Substitutions in a nanobody directed at a Bacillales phosphopantetheine-binding protein

A glutamate set among the valine and isoleucine side chains of a helix marks the site on the target, a phosphopantetheine-binding protein from Bacillales, or possibly one domain of it. Beyond the helix runs a loop that mixes aspartates with leucines. The binder is a 122-residue nanobody (VHH), numbered sequentially along its chain. All structures and binding effects described here are predicted by computation, and none is measured.

Target sequence: MLTEKMMIDTVQKICGDKEATLETRFQELDMDSTNVIEILVELEIALNIDILDDSLNLDNFSTLKDAFDYISRIVAKTGR

Starting nanobody: QVQLQESGGGLVQAGGSLRLSCAASGTLFNVVKMGWYRQAPGKEREFVATIYSGGGTRYADSVKGRFTISRDNAKNTVYLQMNSLKPEDTAVYYCAVTKLIRDGTIRLSDYWGQGTQVTVSS

Predicted structure:
């Protein structure tokens, strides 16, 4: 099950424990598309999902919530 | 462009082993993951195993404990060691590479091999 805590913990693992909420923009954490992919990969492994099971366009990922909502849709599709 | 060539398939008795190889060539920048999928006659293609550029792995539940994915970065080659094979493992096995693409948009793109047949007889 994806939780807000799991999402934020995963992001902090990659950005060096900067303070963040779901409303935080990736830009505010100095994260680029490579960092966003690293986060999605960590969640793919942790939740045993495939991040390509839905249409992925990283241009639409401005905030942590955008990534959270994307992964939540995949989890809902797989019944996890 | 990425070209993928699978090898190592064949006919094997149940309980036996095979090792599949996938040699990758071409433009190999920004590879996120490499993996194996399989398709049995009349069925949809299904996930088997993936290895990530950071070293993590993921397996389908049906193959955990029997199959092991690994890679040789010097040869740009990924391997699938398949042990304790069952007739249900009979399928065409496809290698796939997923890359991060930055070309007017930011996306993930898959490249696929031609496939190699694995047949497990009872």
């Amino acid at each position: 099950m994806l939780t807000e805590k799991m999402m934020i913990d995963t992001v902090q693992k990659i950005c060096g424990d900067k303070e963040a909420t779901l409303e935080t923009r990736f830009q505010e954490l100095d994260m680029d598309s490579t960092n966003v992919i690293e986060i999605l990969v960590e969640l793919e492994i942790a939740l045993n999902i495939d991040i390509l099971d839905d249409s992925l366009n990283l241009d639409n990922f401005s905030t942590l919530k955008d990534a959270f909502d994307y992964i939540s849709r995949i989890v809902a599709k797989t019944g996890r | 462009q990425v070209q993928l060539q699978e090898s190592g398939g064949g006919l094997v008795q149940a309980g036996g082993s095979l090792r599949l190889s996938c040699a990758a060539s071409g433009t190999l920048f920004n590879v996120v993951k490499m993996g194996w999928y399989r398709q049995a006659p009349g069925k949809e293609r299904e996930f088997v195993a993936t290895i990530y550029s950071g070293g993590g792995t993921r397996y389908a539940d049906s193959v955990k404990g029997r199959f092991t994915i690994s890679r040789d970065n010097a040869k740009n080659t990924v391997y699938l060691q398949m042990n304790s094979l069952k007739p249900e493992d009979t399928a065409v096995y496809y290698c796939a590479v997923t890359k991060l693409i930055r070309d007017g948009t930011i996306r993930l793109s898959d490249y696929w091999g031609q496939g190699t047949q694995v047949t497990v007889s009872s």

Each mutant is made from the running best, initially the starting nanobody, and is compared with it. Substitutions always refer to the binder.

1. T57P in CDR2 and T98P in CDR3 together score far below the starting design and are discarded. Binder Thr57 has no stable contact with the target, and Thr98 only grazes target Leu52. The mutant cannot be placed reliably on the target. Proline restricts the backbone and removes its amide hydrogen, so distortion of the nanobody is a plausible cause, although the two effects cannot be separated.

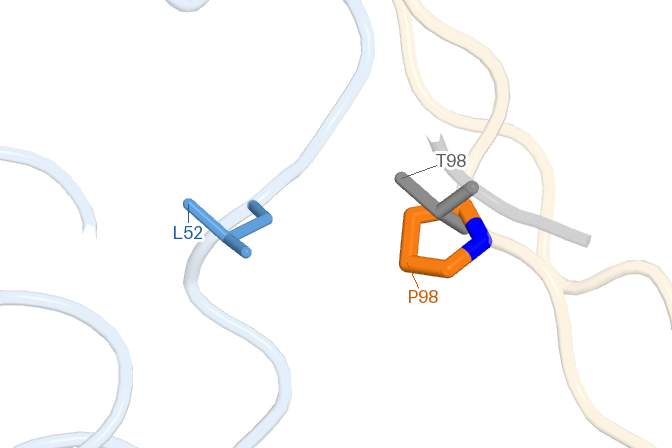
T98P is shown near target Leu52, with the old side chain in gray, the new one in orange and the target's residues in blue. Dashes in these pictures mark polar contacts in a single prediction; only those that persist from model to model count as bonds in the text.

2. Y52K, in CDR2, is computed to be highly unfavorable and is not kept. Binder Tyr52 lies against Val41, Glu44 and Ile45 of the target helix and forms a hydrogen bond with Glu44. With lysine, no dependable binding geometry emerges. A positive charge might seem to suit the glutamate, but a flexible chain probably cannot replace a flat ring on the neighboring nonpolar surface.

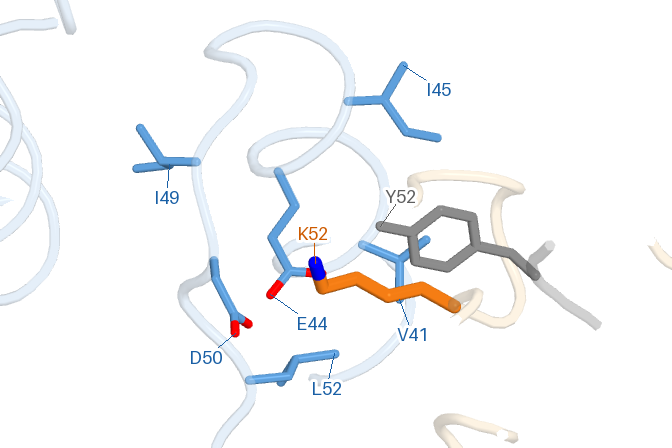
Y52K is shown with target Val41, Glu44, Ile45, Ile49, Asp50 and Leu52.

3. Y52M combined with T105R, in CDR3, is far inferior by the score, and the starting design stands. Methionine is hydrophobic but has neither the tyrosine ring nor a group that can donate a hydrogen bond to target Glu44. Binder Thr105 makes only marginal contact with target Asn57 and Asp59. The modelled complex is uncertain, and either substitution could be responsible.

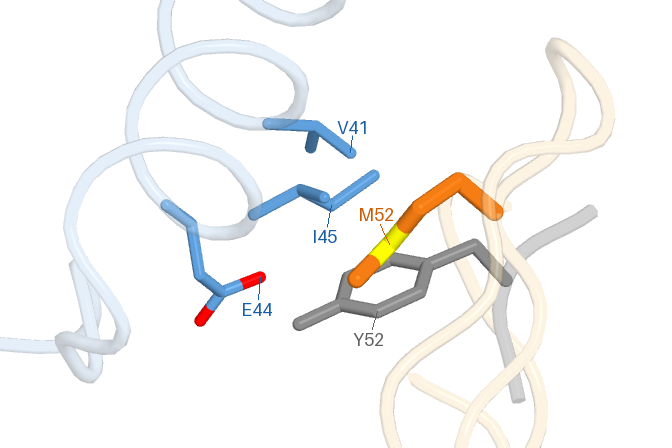
Y52M is shown with target Val41, Glu44 and Ile45.

4. The mutant carrying K33Q, in CDR1, and T105R is expected to be a much weaker binder and is set aside. Binder Lys33 forms salt bridges with target Glu44 and Asp50, which a neutral glutamine cannot reproduce. The mutant finds no well-defined position on the target. Loss of the charge is a reasonable explanation, but the arginine at 105 may also contribute.

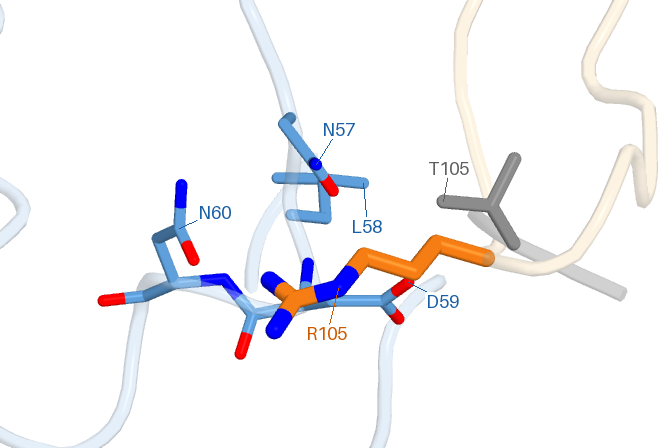
T105R is shown near target Asn57, Leu58, Asp59 and Asn60, with the mutant laid onto the earlier design's pose.

5. R58H in CDR2, paired with D110W in CDR3, scores below the starting design and is dropped. Binder Arg58 rests against target Glu44, forms a salt bridge with it, and hydrogen-bonds to Asn48 and the backbone of Ile49. Binder Asp110 just brushes target Leu52. Histidine is shorter than arginine and mostly neutral, while tryptophan adds considerable bulk. The mutant's placement is unreliable, and the loss cannot be assigned to one substitution.

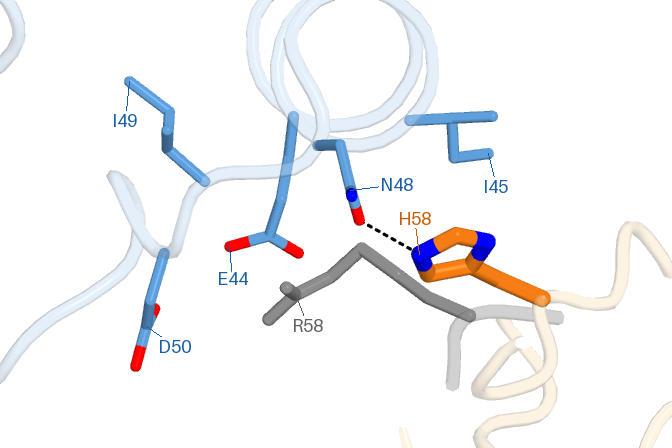
R58H is shown with target Glu44, Ile45, Asn48, Ile49 and Asp50.

6. Y52N is computed to be strongly unfavorable and is not carried forward. Asparagine can donate a hydrogen bond, as tyrosine does to target Glu44, but it is short and offers little surface to target Val41 and Ile45. No trustworthy complex is obtained, which suggests that a polar group alone is insufficient here.

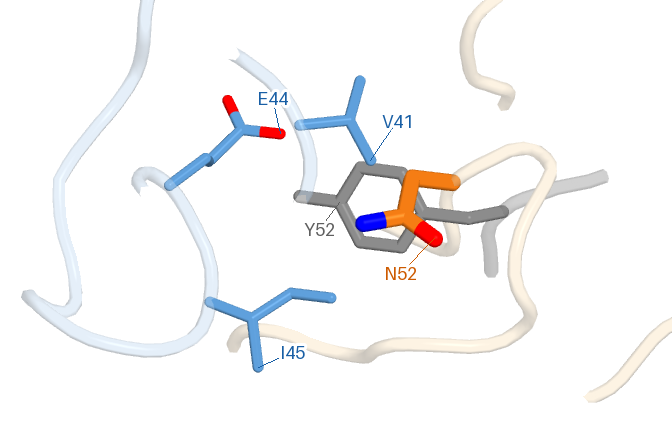
Y52N is shown with target Val41, Glu44 and Ile45.

7. R58Y is inferior by the score, by a wide margin, and binder Arg58 stays. The prediction does not settle on a binding mode. Tyrosine has no charge to pair with target Glu44, and its rigid ring is probably a poor substitute for a flexible arginine that also reaches target Asn48 and the Ile49 backbone.

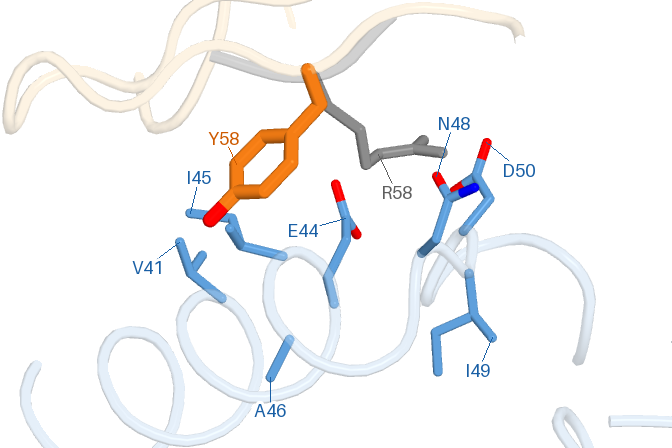
R58Y is shown among target Val41, Glu44, Ile45, Ala46, Asn48, Ile49 and Asp50, with the mutant laid onto the earlier design's pose.

8. Y52R scores far below the starting design and is discarded. Arginine could in principle pair with target Glu44, yet the mutant has no clear orientation on the target. As with lysine, the likely reading is that positive charge does not compensate for losing an aromatic ring against target Val41 and Ile45.

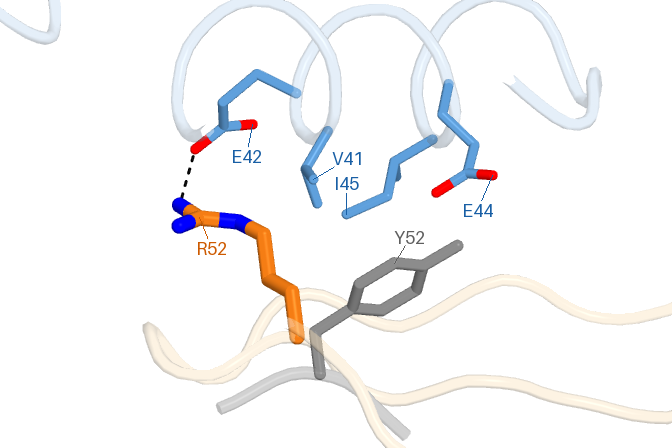
Y52R is shown with target Val41, Glu42, Glu44 and Ile45.

9. K33E is expected to give a much weaker binder, so the starting design remains the running best. The substitution puts a negative charge where binder Lys33 bridges target Glu44 and Asp50, and the complex can no longer be modelled with confidence. Repulsion in place of attraction is the probable cause. Unlike the glutamine mutant, this one isolates position 33.

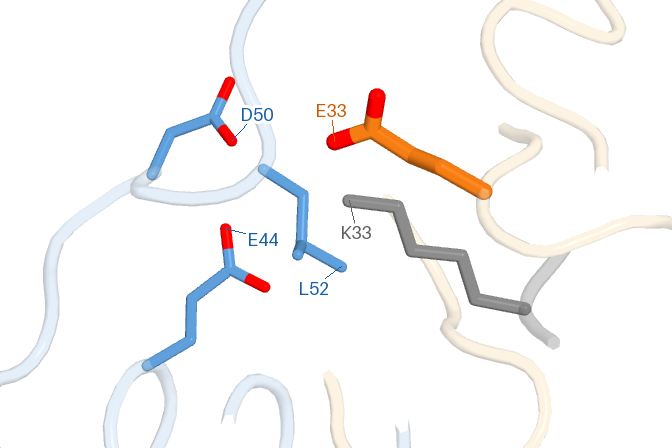
K33E is shown with target Glu44, Asp50 and Leu52.

10. D110E is computed to be favorable, and the mutant becomes the running best. Binder Asp110 hardly reaches target Leu52, whereas glutamate, longer by one methylene group, packs against it. The charge is unchanged, so the added reach may account for the gain in this setting.

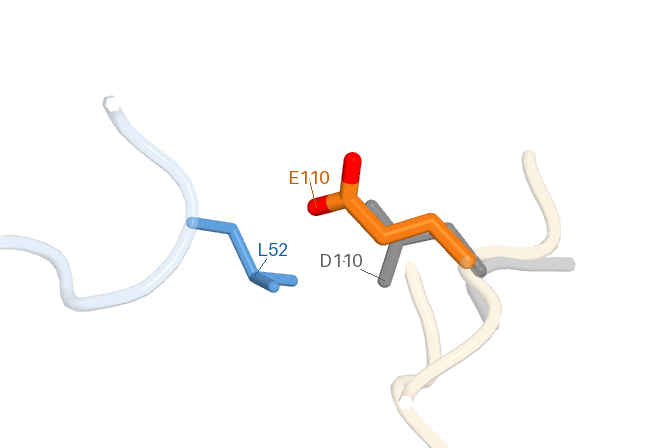
D110E is shown with target Leu52.

11. R102E, in CDR3, is far superior by the score and joins D110E in the running best. Binder Arg102 hydrogen-bonds to target Thr34, while the glutamate bonds to target Ser33, whose hydroxyl is a natural donor for a carboxylate.

The interface also shifts elsewhere. Binder Lys33 now lies against target Leu52 and hydrogen-bonds to its backbone, and binder Arg58 gains packing on target Ile49. Binder Leu108 leaves target Ile37, and binder Glu110 leaves target Leu52. Overall charge would not suggest adding a glutamate against this acidic target, so the gain may come from the local hydrogen bond and the altered seating of the nanobody.

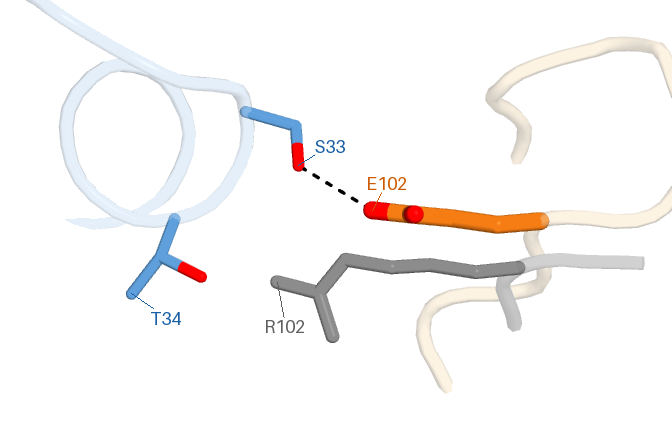
R102E is shown with target Ser33 and Thr34.

12. T98V scores far below the running best and is not retained. Threonine and valine are similar in shape, and both make only glancing contact with target Leu52. Binder Lys33, however, loses its packing and backbone hydrogen bond with that leucine, and the backbone of binder Tyr59 loses a hydrogen bond to target Asn48. New packing of binder Tyr37, Leu100 and Leu108 on target Leu52, Ser33 and Ile37, respectively, does not make up the difference. The threonine may support the surrounding structure, an idea also consistent with the proline mutant.

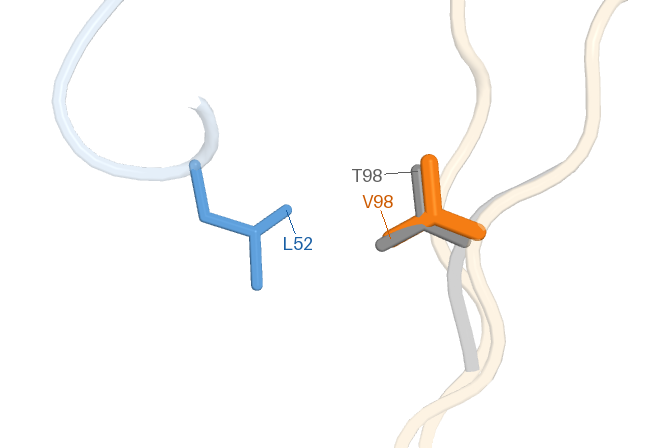
T98V is shown with target Leu52.

13. Y59V, in CDR2, is computed to be about neutral, and the running best is unchanged. Binder Tyr59 hydrogen-bonds to target Asn48 through its backbone, whereas Val59 keeps only a faint contact with that residue. Neither the ring nor this peripheral bond appears to contribute much.

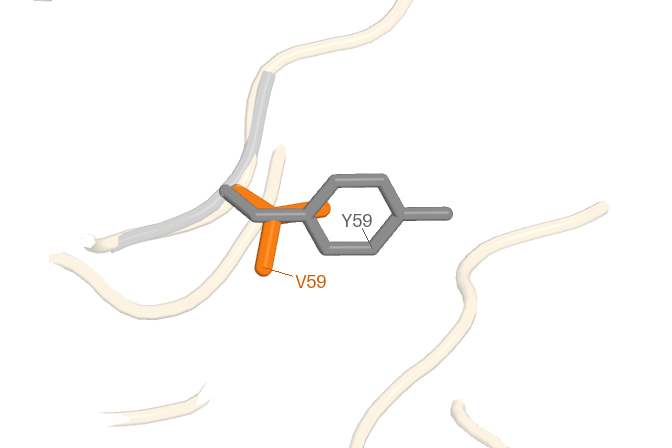
Y59V is shown with no target residue close enough to be drawn.

14. I106L, in CDR3, scores level with the running best and is not adopted. Both isomers pack against target Ser33 and Leu58, and both use their backbone to hydrogen-bond with the Leu58 backbone and with target Asp59. Since these bonds involve the binder's main chain, the branching of a similarly sized aliphatic side chain seems to matter little.

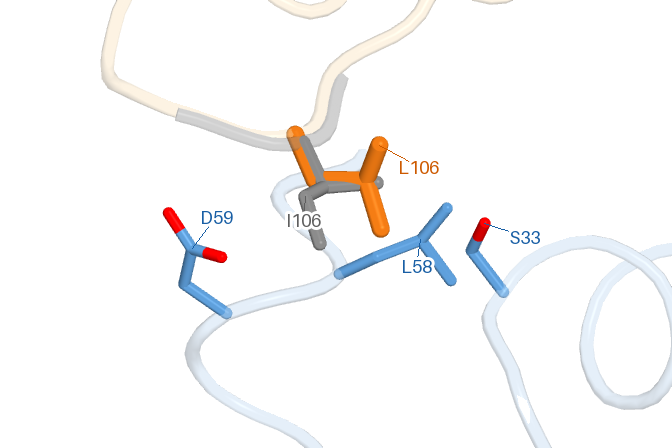
I106L is shown with target Ser33, Leu58 and Asp59.

15. R58I is expected to yield a weaker binder and is set aside. In the running best, binder Arg58 forms salt bridges with target Glu44 and Asp50 and hydrogen bonds with Asn48 and the Ile49 backbone. Isoleucine packs on target Ile45, Asn48, Ile49 and Asp50 but makes none of these polar links. Binder Phe47 and Thr50 pick up contacts with target Asp50, while binder Glu110 loses its packing on target Asp54. Together with the tyrosine mutant, this suggests that packing cannot replace the charge and hydrogen bonds of arginine.

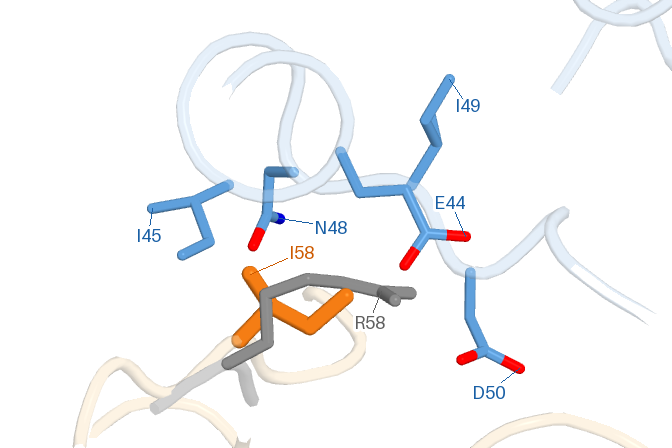
R58I is shown with target Glu44, Ile45, Asn48, Ile49 and Asp50.

16. V31I, in CDR1, is essentially equivalent by the score, and binder Val31 is kept. Neither side chain stays in contact with the target, so the extra methylene group presumably has nothing to act on.

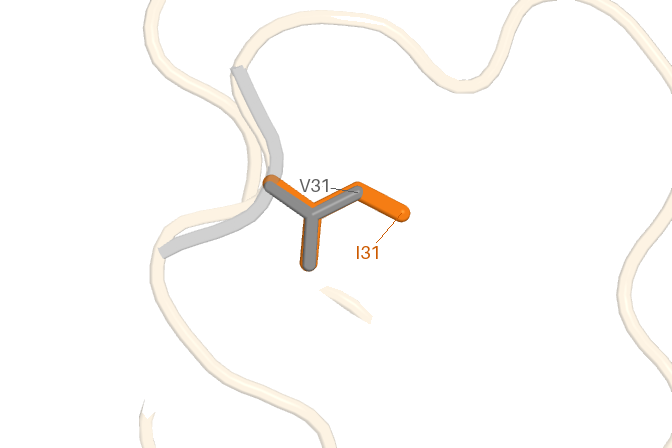
V31I is shown on its own, as no target residue lies near enough to be drawn.

17. L108Q, in CDR3, is computed to be very unfavorable and is discarded. Binder Leu108 lies against Leu52, Asp53 and Leu56 of the target loop. Glutamine still meets Asp53 and Leu56 but loses Leu52. Binder Lys33 also loses its hold on target Leu52, and binder Tyr59 its bond to target Asn48, although binder Arg58 gains a bond to the Asn48 backbone. A polar amide probably suits this leucine patch poorly and unsettles the neighboring contacts.

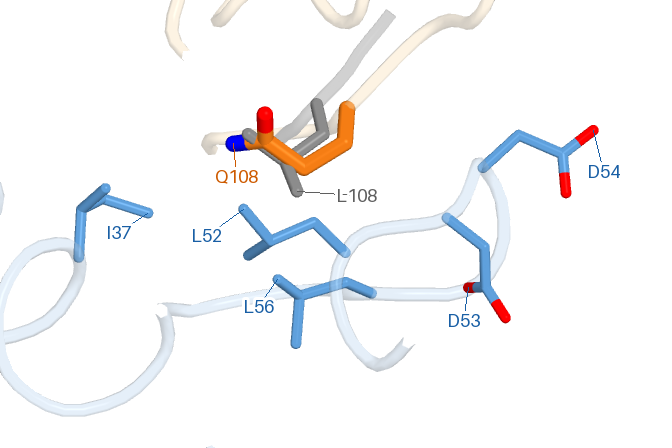
L108Q is shown with target Ile37, Leu52, Asp53, Asp54 and Leu56.

18. Y52H scores about the same as the running best, which keeps its tyrosine. Histidine preserves the packing on target Val41 and Ile45 and the hydrogen bond to Glu44, though it no longer packs on the glutamate. Binder Arg58 adds hydrogen bonds to the backbone of target Glu44 and Asn48. Lysine, methionine, asparagine and arginine were tried in an earlier background, but the contrast suggests that position 52 needs an aromatic ring able to donate a hydrogen bond.

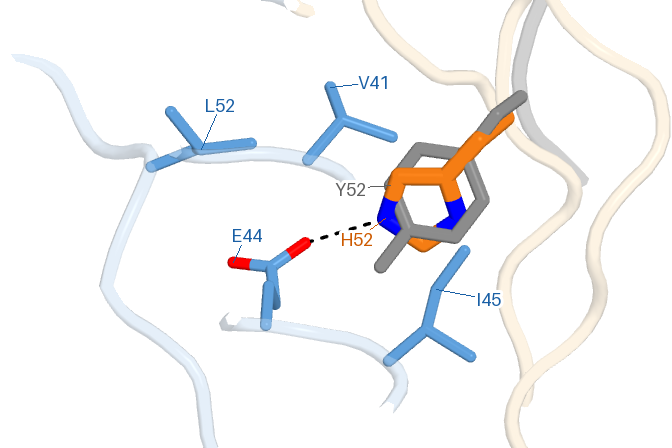
Y52H is shown with target Val41, Glu44, Ile45 and Leu52.

19. F29S in CDR1, together with E110D, is superior by the score and becomes the running best. Binder position 29 has no lasting contact with the target as either phenylalanine or serine. Binder Glu110 now sits against target Asp53 and Asp54, close to the like charge of Asp54. The restored aspartate keeps both the packing and the nearby like charge, and adds a hydrogen bond to the Asp54 backbone. That bond may help, as may an indirect effect of Ser29, but neither substitution is tested alone in this background.

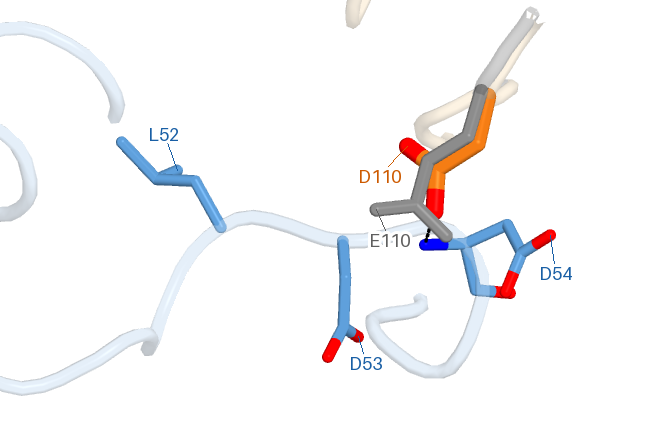
E110D is shown with target Leu52, Asp53 and Asp54.

The best design overall is mutant 19, which scores far above the starting nanobody and has a confidently predicted interface. Because position 110 has returned to aspartate, it differs from the start only by F29S and R102E.

Final nanobody: QVQLQESGGGLVQAGGSLRLSCAASGTLSNVVKMGWYRQAPGKEREFVATIYSGGGTRYADSVKGRFTISRDNAKNTVYLQMNSLKPEDTAVYYCAVTKLIEDGTIRLSDYWGQGTQVTVSS

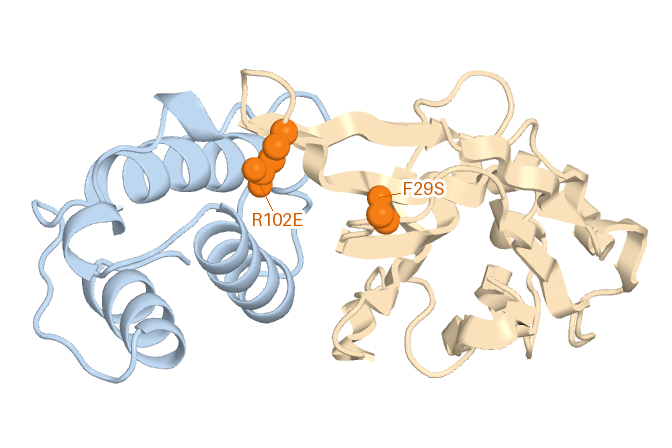
The whole final complex is shown with the target in pale blue, the binder in pale orange and the side chains that differ from the start as orange spheres.

Against this target, the predictions favor positive side chains facing Glu44 and Asp50, supplied by binder Lys33 and Arg58. Next to them, binder position 52 is best served by a hydrogen-bonding aromatic ring, tyrosine or histidine, that covers target Val41 and Ile45 while reaching Glu44.

In CDR3, they favor glutamate over arginine at 102, beside target Ser33, along with isoleucine or leucine at 106 against target Leu58, and leucine at 108 against target Leu52 and Leu56. The preference between aspartate and glutamate at 110 may depend on the rest of the design. Binder Val32 and Leu100 cover target Ile37, and framework Tyr37 hydrogen-bonds to target Asp50, but these positions are untested.

The predictions argue against reversing the charge at binder position 33, removing the arginine at 58, placing a non-aromatic residue at 52 or putting a polar amide at 108. They also favor leaving Thr98 alone, even though it makes little direct contact with the target.